# Mutating an antibody against an Arthrobacter Hpt domain

A methionine sits just short of the C-terminus of this Hpt domain-containing protein from Arthrobacter, a flexible, greasy side chain with charged residues close by. That tail and the neighbouring helices formed the site for an antibody Fv. The structures and binding outcomes described here were all computed, and none came from an experiment.

Target: MTRRCPPLMSLGQLHDLEDSLGGETEACKGFVSNFVDMWTGRFQRLSTAIRTEDLDGAMDAALSLCAASHMVGAKRLEQCAEELIGMLRTGCLQQASMALPSMGRCGRETVHRLVEDYVMRA

Starting Fv: VH: EVQLLESGGGLVQPGGSLRLSCAASGITYSKISIEYWVRQAPGKGLEWIGSILSFDPEATYYADSAKGRFTISRDNSKNTLYLQMNSLRAEDTAVYYCARLERDGNELLGLWGQGTLVTVSS VL: DIQMTQSPSSLSASVGDRVTITCQASESISDNRVAWYQQKPGKAPKLLIYRASTLQSGVPSRFSGSGSGTDFTLTISSLQPEDFATYYCQQFRFFSSSGNTFGGGTKVEIK

Structure prediction before any mutation:
């Protein structure tokens, strides 16, 4: 009952990503911009797979989202994806379906914050 | 270079409707943009009307003067921004500008159209 | 909504003068979300400064912006003939229906 809600995003992790790209801020902002652009499609694929009871497709989509969220410092969305992966591993598709609205809101907030605080910041 | 061109202005009666278009031409390098409408009554200052986010098309925002009467939308296939204006009043008479903020590499580009005149008069 | 009060409403200056225009917000503005625009008669506005102090590409270096909290300034270090125009400040927010207000404008005229 003491789980901490992680921050929506980590600027520190984004700076680490910049460093791993040789300090190329433009390349890192491009990478994050692609994450932002892909979010709606990624979430739609995950939602569809869960609603059509495609467990393998849902797991693939959730793992991909978790990895992408980790790379761009989307800490809260990463946690949401990890929790969803846990539900899918136990076959709890109804529970996974009930988690989708909250995950969608988290993802929307995440992409707004990444744009405002990183992509559109000079 | 990207250019914005508004169209659809003209003379309309009070209570009438009008749809403005803002077409973007030229090469745009960013999928992430914030597009907005600003109006200017003759001899007066600038007034923000509303905004739409390219990466979250459900995210629209309106000034109090526009809420309930104006609707911003976008057709991504035509790269065109729209302003639907209903229940027009004399005080809506203005030049209407579309504007766009996007990231192009390491630069932020603020783009404005040339404006289109809307006259609301009996 | 936050009110943006510009001073002066107009000024007369000569080529070569240093010009300072101020913009005061009714509430503190976080993250320096203030932009400055230039508008010439019959033309669309042009973005000069973003986030209080970031000069836009293609804008001459004689333009600069500064400030934080409630007080923001636009400075033209040496006025040129092409700088006679009306200048506007604006608070902006990408993700809000409030806080996207313009100041009333400052007209810079030739003396």
């Amino acid at each position: 009952m003491t789980r901490r809600c992680p921050p929506l995003m980590s600027l520190g992790q984004l700076h680490d990503l910049e460093d791993s790209l040789g300090g190329e801020t433009e390349a890192c902002k491009g990478f994050v911009s692609n994450f932002v652009d892909m979010w709606t499609g990624r979430f739609q694929r995950l939602s569809t797979a869960i609603r059509t009871e495609d467990l393998d497709g849902a797991m693939d989509a959730a793992l991909s989202l978790c990895a992408a969220s980790h790379m761009v410092g989307a800490k809260r969305l990463e946690q949401c994806a990890e929790e969803l992966i846990g539900m899918l591993r136990t076959g709890c598709l109804q529970q996974a379906s009930m988690a989708l609205p909250s995950m969608g809101r988290c993802g929307r907030e995440t992409v707004h914050r990444l744009v405002e605080d990183y992509v559109m910041r000079a | 270079e990207v250019q914005l061109l508004e169209s659809g202005g003209g003379l309309v009666q009070p209570g009438g409707s009008l749809r403005l278009s803002c077409a973007a031409s030229g090469i745009t390098y960013s999928k992430i943009s914030i597009e907005y409408w600003v109006r200017q009554a003759p001899g007066k200052g600038l007034e923000w009307i509303g905004s739409i986010l390219s990466f979250d098309p459900e995210a629209t925002y309106y000034a109090d003067s526009a809420k309930g009467r104006f609707t911003i939308s976008r057709d991504n296939s035509k790269n065109t921004l729209y302003l639907q204006m209903n229940s027009l009043r004399a005080e809506d008479t203005a030049v209407y500008y579309c504007a766009r903020l996007e990231r192009d590499g390491n630069e932020l580009l603020g783009l404005w159209g040339q404006g289109t005149l809307v006259t609301v008069s009996s | 909504d936050i009110q943006m009060t510009q001073s002066p409403s107009s000024l007369s200056a000569s080529v070569g003068d240093r010009v300072t225009i101020t913009c005061q917000a009714s509430e503190s503005i976080s993250d320096n979300r203030v932009a400055w625009y230039q508008q010439k008669p019959g033309k669309a506005p042009k973005l000069l400064i973003y986030r209080a102090s970031t000069l836009q590409s293609g804008v001459p270096s004689r333009f600069s912006g500064s400030g934080s909290g409630t007080d923001f300034t636009l400075t033209i270090s040496s006025l040129q003939p092409e700088d006679f125009a009306t200048y506007y400040c604006q608070q902006f927010r990408f993700f809000s229906s409030s806080g996207n207000t313009f100041g009333g404008g400052t007209k810079v005229e030739i003396k």

Numbering runs sequentially along each chain rather than following an antibody scheme. Each variant was compared with the template, the best design up to that point.

Variant 1. Heavy-chain Gly105Gln added a polar side chain in CDR-H3, where the glycine only grazed the target's Glu26. With this mutation, predicted binding was comparable to the template's. The glutamine also just brushed Glu26, so its amide apparently found no useful partner. The starting design remained the template.

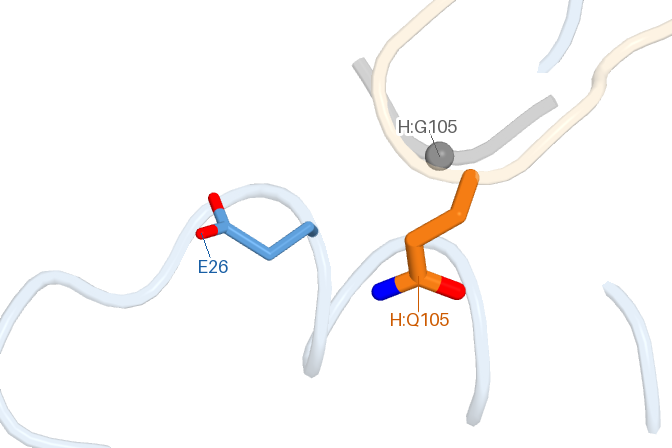
Heavy-chain Gly105Gln near the target's Glu26, with the old side chain in gray, the new one in orange and target residues in blue. Here and below, any dashes link polar atoms that lie close in one sampled model; the text counts only contacts that most of the models share.

Variant 2. Light-chain Tyr50Phe removed the hydroxyl from a framework residue in slight contact with the target's Met120. What this did to predicted binding was essentially nothing. Phenylalanine made the same glancing contact, suggesting that the hydroxyl mattered little in this pose. The tyrosine was kept.

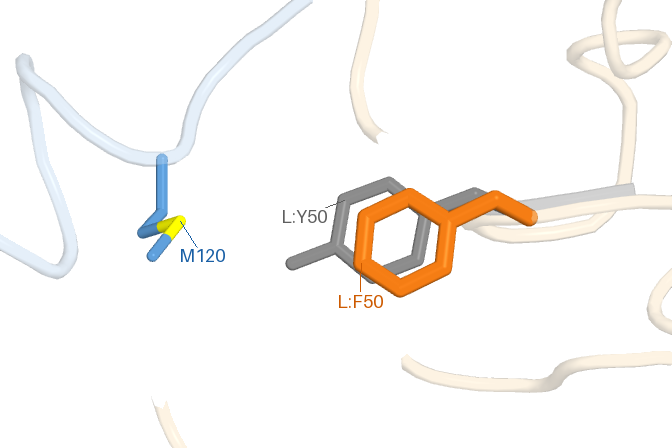
Light-chain Tyr50Phe beside the target's Met120.

Variant 3. Light-chain Arg93Tyr replaced a CDR-L3 arginine that had no consistent contact with the target. The variant came out as probably indistinguishable from the template in modelled binding. The new ring rested against the target's Glu116, while heavy-chain Lys31 stopped packing against the target's Asp37. Gain and loss may have cancelled, and the mutation was not carried forward.

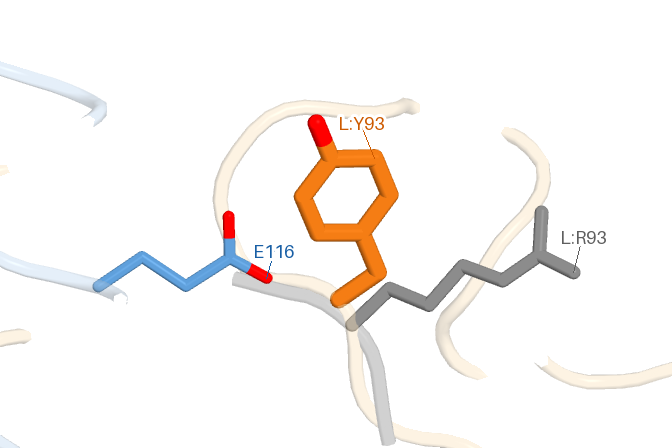
Light-chain Arg93Tyr with the target's Glu116.

Variant 4. Heavy-chain Ile34Val trimmed one carbon from a CDR-H1 residue that made no lasting contact with the target. For predicted binding, the mutation was beneficial, and this variant became the template. The valine itself barely reached the target's Met120, but CDR-H3 made new contacts: heavy-chain Leu101 with Met120, Asn106 with the target's Thr25, and Leu108 with its Ala122. Heavy-chain Arg103 no longer sat close to the like-charged Lys29 of the target, though it gave up a hydrogen bond to the Val119 backbone, and heavy-chain Lys31 lost its packing against Asp37. The benefit was probably indirect, with the smaller side chain letting CDR-H3 settle more closely onto the target.

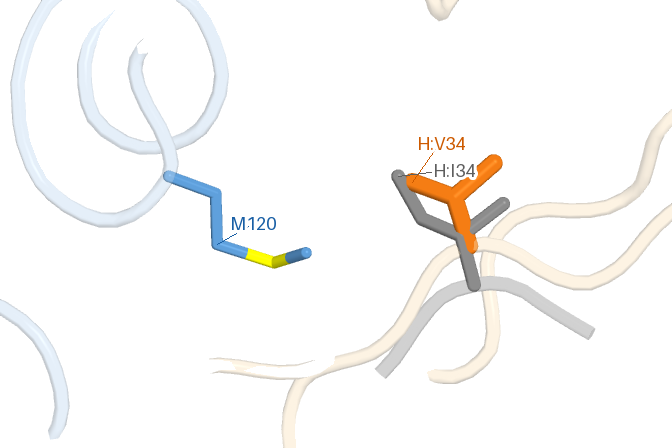
Heavy-chain Ile34Val and the target's Met120.

Variant 5. Heavy-chain Asn106Leu swapped an amide for a hydrocarbon of similar size in CDR-H3. The asparagine lay against the target's Thr25 and Glu26 and hydrogen-bonded to the Glu26 backbone. With leucine there, binding was expected to be poorer. It touched both residues and added the target's Lys29, but its side chain could not form the hydrogen bond. Light-chain Arg51 also lost its hold on the target's Arg121 backbone and Ala122. Extra packing seemed a poor substitute for a polar anchor, and the template stood.

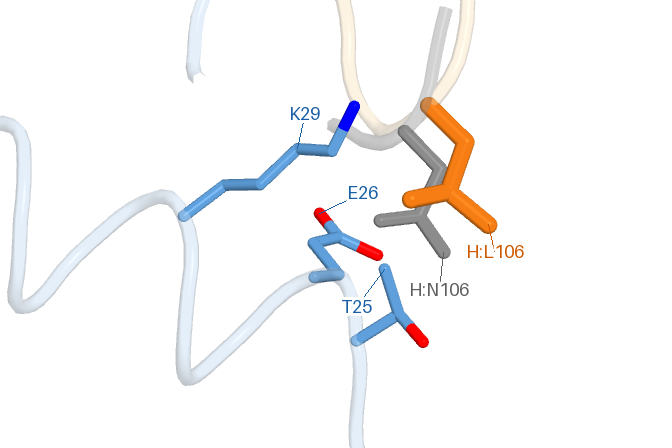
Heavy-chain Asn106Leu among the target's Thr25, Glu26 and Lys29.

Variant 6. Heavy-chain Asp56Tyr changed a CDR-H2 aspartate that packed against the target's Arg108 and His112, forming a salt bridge with the first and a hydrogen bond with the second. The mutation reduced predicted binding sharply and was dropped. No reliable pose emerged, so the tyrosine's contacts could not be read. A compact carboxylate suits an arginine and a histidine side by side, and a large neutral ring would remove the charge pairing and perhaps crowd the helix.

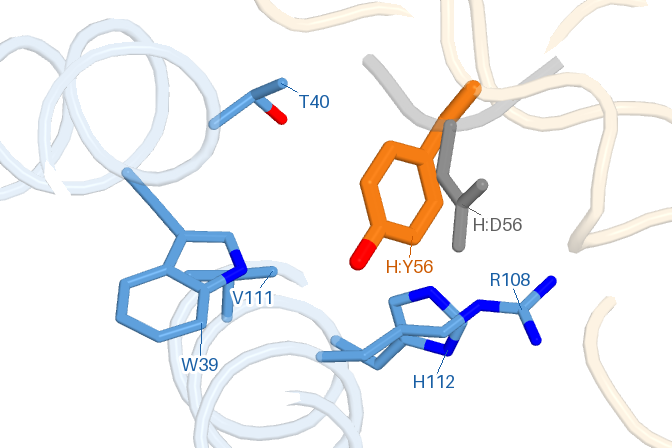
Heavy-chain Asp56Tyr, laid onto the template's pose, with the target's Trp39, Thr40, Arg108, Val111 and His112.

Variant 7. Light-chain Phe94Trp enlarged a CDR-L3 ring that lay against the target's Val115, Glu116, Met120 and Ala122. This one was flagged as probably far looser than the template, and it was discarded. The variant could not be placed on the target with any confidence. One plausible reading is that the space between the last helix and the tail had no room for an indole.

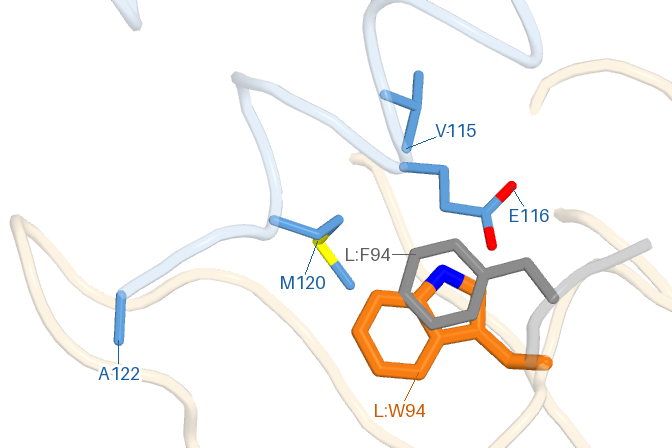
Light-chain Phe94Trp with the target's Val115, Glu116, Met120 and Ala122.

Variant 8. Heavy-chain Gly105Ser introduced a small hydroxyl side chain where the glycine now skimmed the target's Glu26 and Lys29. For modelled binding, it was strongly detrimental. The serine did hydrogen-bond to Glu26, but neighbouring heavy-chain Asn106 lost both its Thr25 contact and its bond to the Glu26 backbone. The salt bridge from light-chain Asp31 to the target's Arg121 went too. Glycine allows backbone shapes that other residues resist, and this loop may have needed one to position Asn106. The template was unchanged.

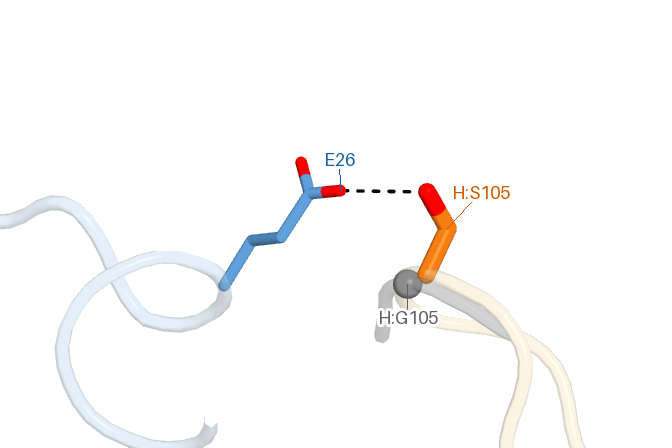
Heavy-chain Gly105Ser next to the target's Glu26.

Variant 9. Heavy-chain Asn106Ala cut back to a methyl group the side chain that met the target's Thr25 and bonded to its Glu26 backbone. After this mutation, binding was predicted to be much poorer, so the asparagine stayed. Alanine hardly touched Glu26, and light-chain Arg51 again let go of the Arg121 backbone and Ala122. Leucine had forfeited the hydrogen bond, whereas alanine forfeited the packing as well, which may explain its larger penalty.

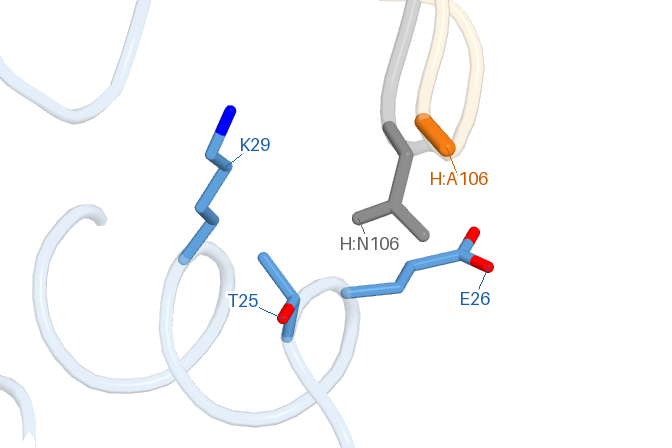
Heavy-chain Asn106Ala with the target's Thr25, Glu26 and Lys29.

Variant 10. Heavy-chain Gly105Glu put a negative charge at the position bordering the target's Glu26 and Lys29. Its effect was to lower predicted binding, and it was set aside. The glutamate only brushed Glu26. Heavy-chain Arg103 gained a salt bridge to that residue, but Asn106 lost the same contacts as in the serine variant. Charge repulsion may have contributed, although neutral serine had fared worse, so a disturbed loop was the likelier common cause.

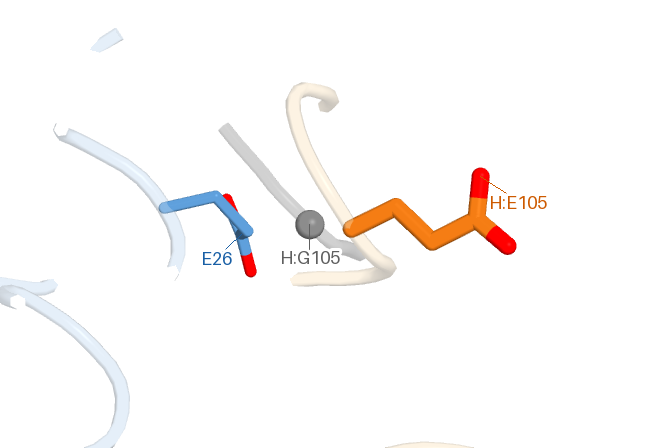
Heavy-chain Gly105Glu near the target's Glu26.

Variant 11. Heavy-chain Leu108Trp placed a large aromatic group in CDR-H3, where leucine nestled against the target's Met120 and Ala122. The prediction marked it as probably much looser than the template, and the leucine was retained. Tryptophan kept only the Met120 contact. Elsewhere in the heavy chain, Leu101 came away from Met120, Leu53 from the target's His112 and Asn106 from Thr25. New contacts, including a salt bridge from heavy-chain Arg103 to Glu26, did not compensate. Such widespread changes suggested that the bulky ring had shifted the whole interface.

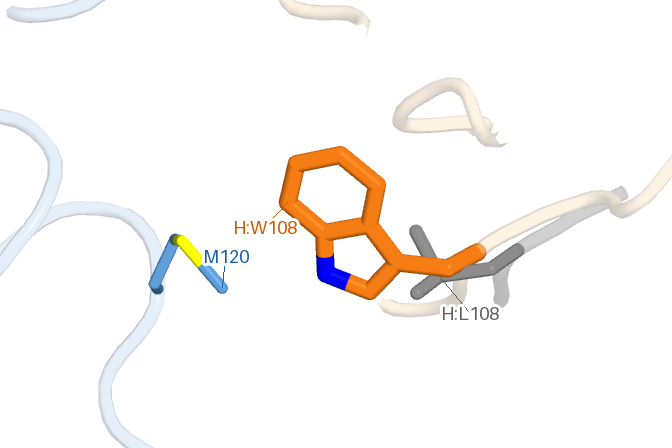
Heavy-chain Leu108Trp and the target's Met120, with the template laid onto the variant's pose.

Variant 12. Heavy-chain Gly105Gln was tried again, now alongside Val34, with the glycine lightly touching the target's Glu26 and Lys29. This time it was detrimental to predicted binding and was again left out. Glutamine still only grazed Glu26, and heavy-chain Asn106 once more lost its Thr25 contact and backbone hydrogen bond. The starting design had lacked those Asn106 contacts, which may be why the same mutation cost nothing there. Why serine did more harm than either larger residue was not clear from the contacts.

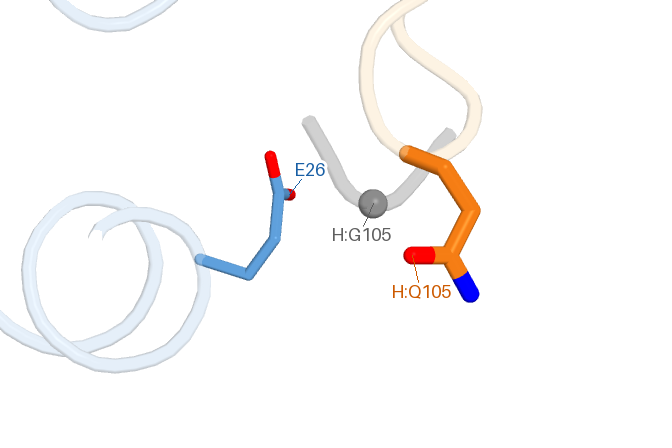
Heavy-chain Gly105Gln, in the Val34 background, beside the target's Glu26.

Variant 13. Light-chain Phe94Leu put a smaller, aliphatic residue in place of the ring that touched the target's Val115, Glu116, Met120 and Ala122. With this mutation, binding was expected to be better, and the variant became the template. The leucine had no steady contact with the target, and light-chain Arg33 stopped packing against Glu116. However, light-chain Phe92 now met Ala122, and light-chain Arg51 formed a backbone-to-backbone hydrogen bond with it. Together with the tryptophan result, this suggested that less bulk at position 94 let the target's tail seat against the light chain.

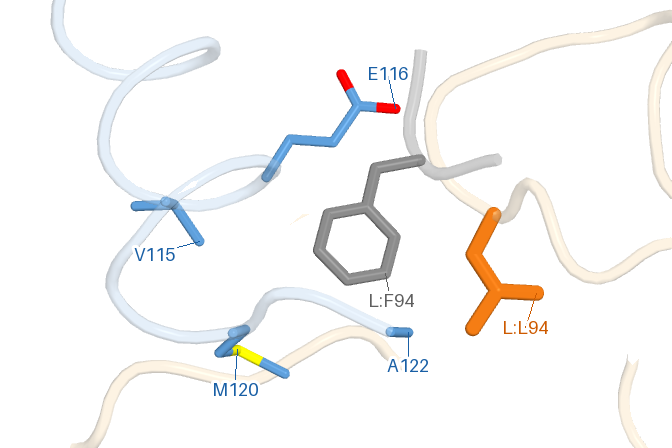
Light-chain Phe94Leu with the target's Val115, Glu116, Met120 and Ala122.

Variant 14. Light-chain Asp31Val replaced the CDR-L1 aspartate that formed a salt bridge with the target's Arg121. It cut predicted binding severely and was not kept. The variant yielded no trustworthy pose. Valine cannot pair with an arginine's charge, so the likely cost was an electrostatic anchor for the tail.

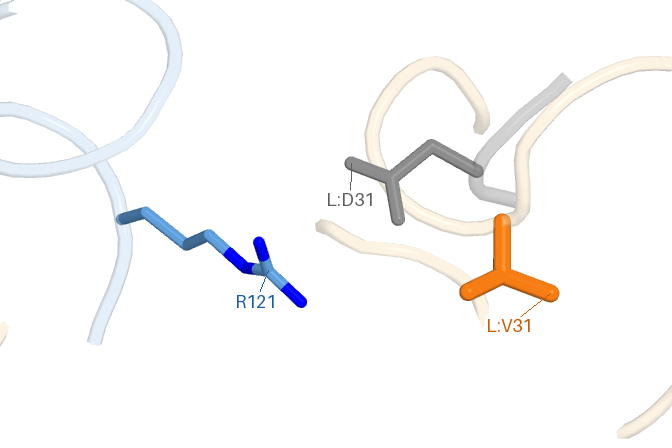
Light-chain Asp31Val beside the target's Arg121.

The best design overall was variant 13, carrying heavy-chain Ile34Val and light-chain Phe94Leu. It was predicted to bind far better than the starting Fv, with a confidently modelled interface.

Final Fv: VH: EVQLLESGGGLVQPGGSLRLSCAASGITYSKISVEYWVRQAPGKGLEWIGSILSFDPEATYYADSAKGRFTISRDNSKNTLYLQMNSLRAEDTAVYYCARLERDGNELLGLWGQGTLVTVSS VL: DIQMTQSPSSLSASVGDRVTITCQASESISDNRVAWYQQKPGKAPKLLIYRASTLQSGVPSRFSGSGSGTDFTLTISSLQPEDFATYYCQQFRLFSSSGNTFGGGTKVEIK

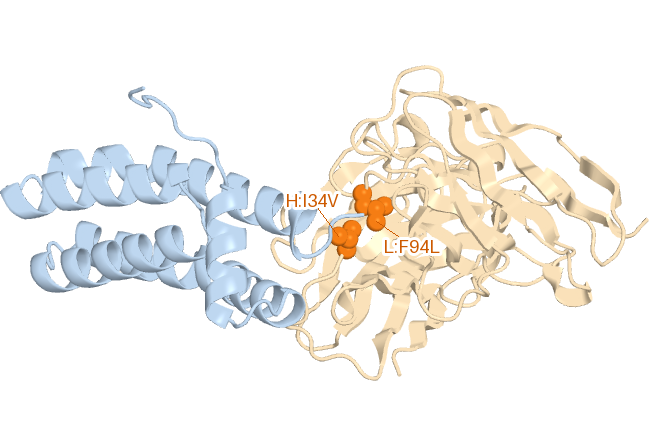
The final complex, with the target in pale blue, the Fv in pale orange and the side chains that differ from the start as orange spheres.

For this target, the predictions favored a hydrophobic centre held by specific polar contacts. Heavy-chain Ile32, Leu101 and Leu108 gathered around the target's Met120, while heavy-chain Phe55 and light-chain Phe95 covered its Val115. Of those five binder positions, only Leu108 was varied. Around that centre, the models favored aspartates at heavy-chain 56, facing Arg108 and His112, and at light-chain 31, facing Arg121. They also favored asparagine at heavy-chain 106 to bond with the Glu26 backbone, preceded by a flexible glycine. Light-chain Arg93 and Arg33 paired with the target's Glu116 and Asp117 in the final model, though their value there went untested.

The predictions argued against nonpolar replacements for the polar anchors, tryptophan near the tail, and a side chain at heavy-chain 105 once Asn106 was engaged. They favored modest hydrophobic residues at heavy-chain 34 and light-chain 94, which made little contact themselves and appeared to leave room for their neighbours to close around the target's tail.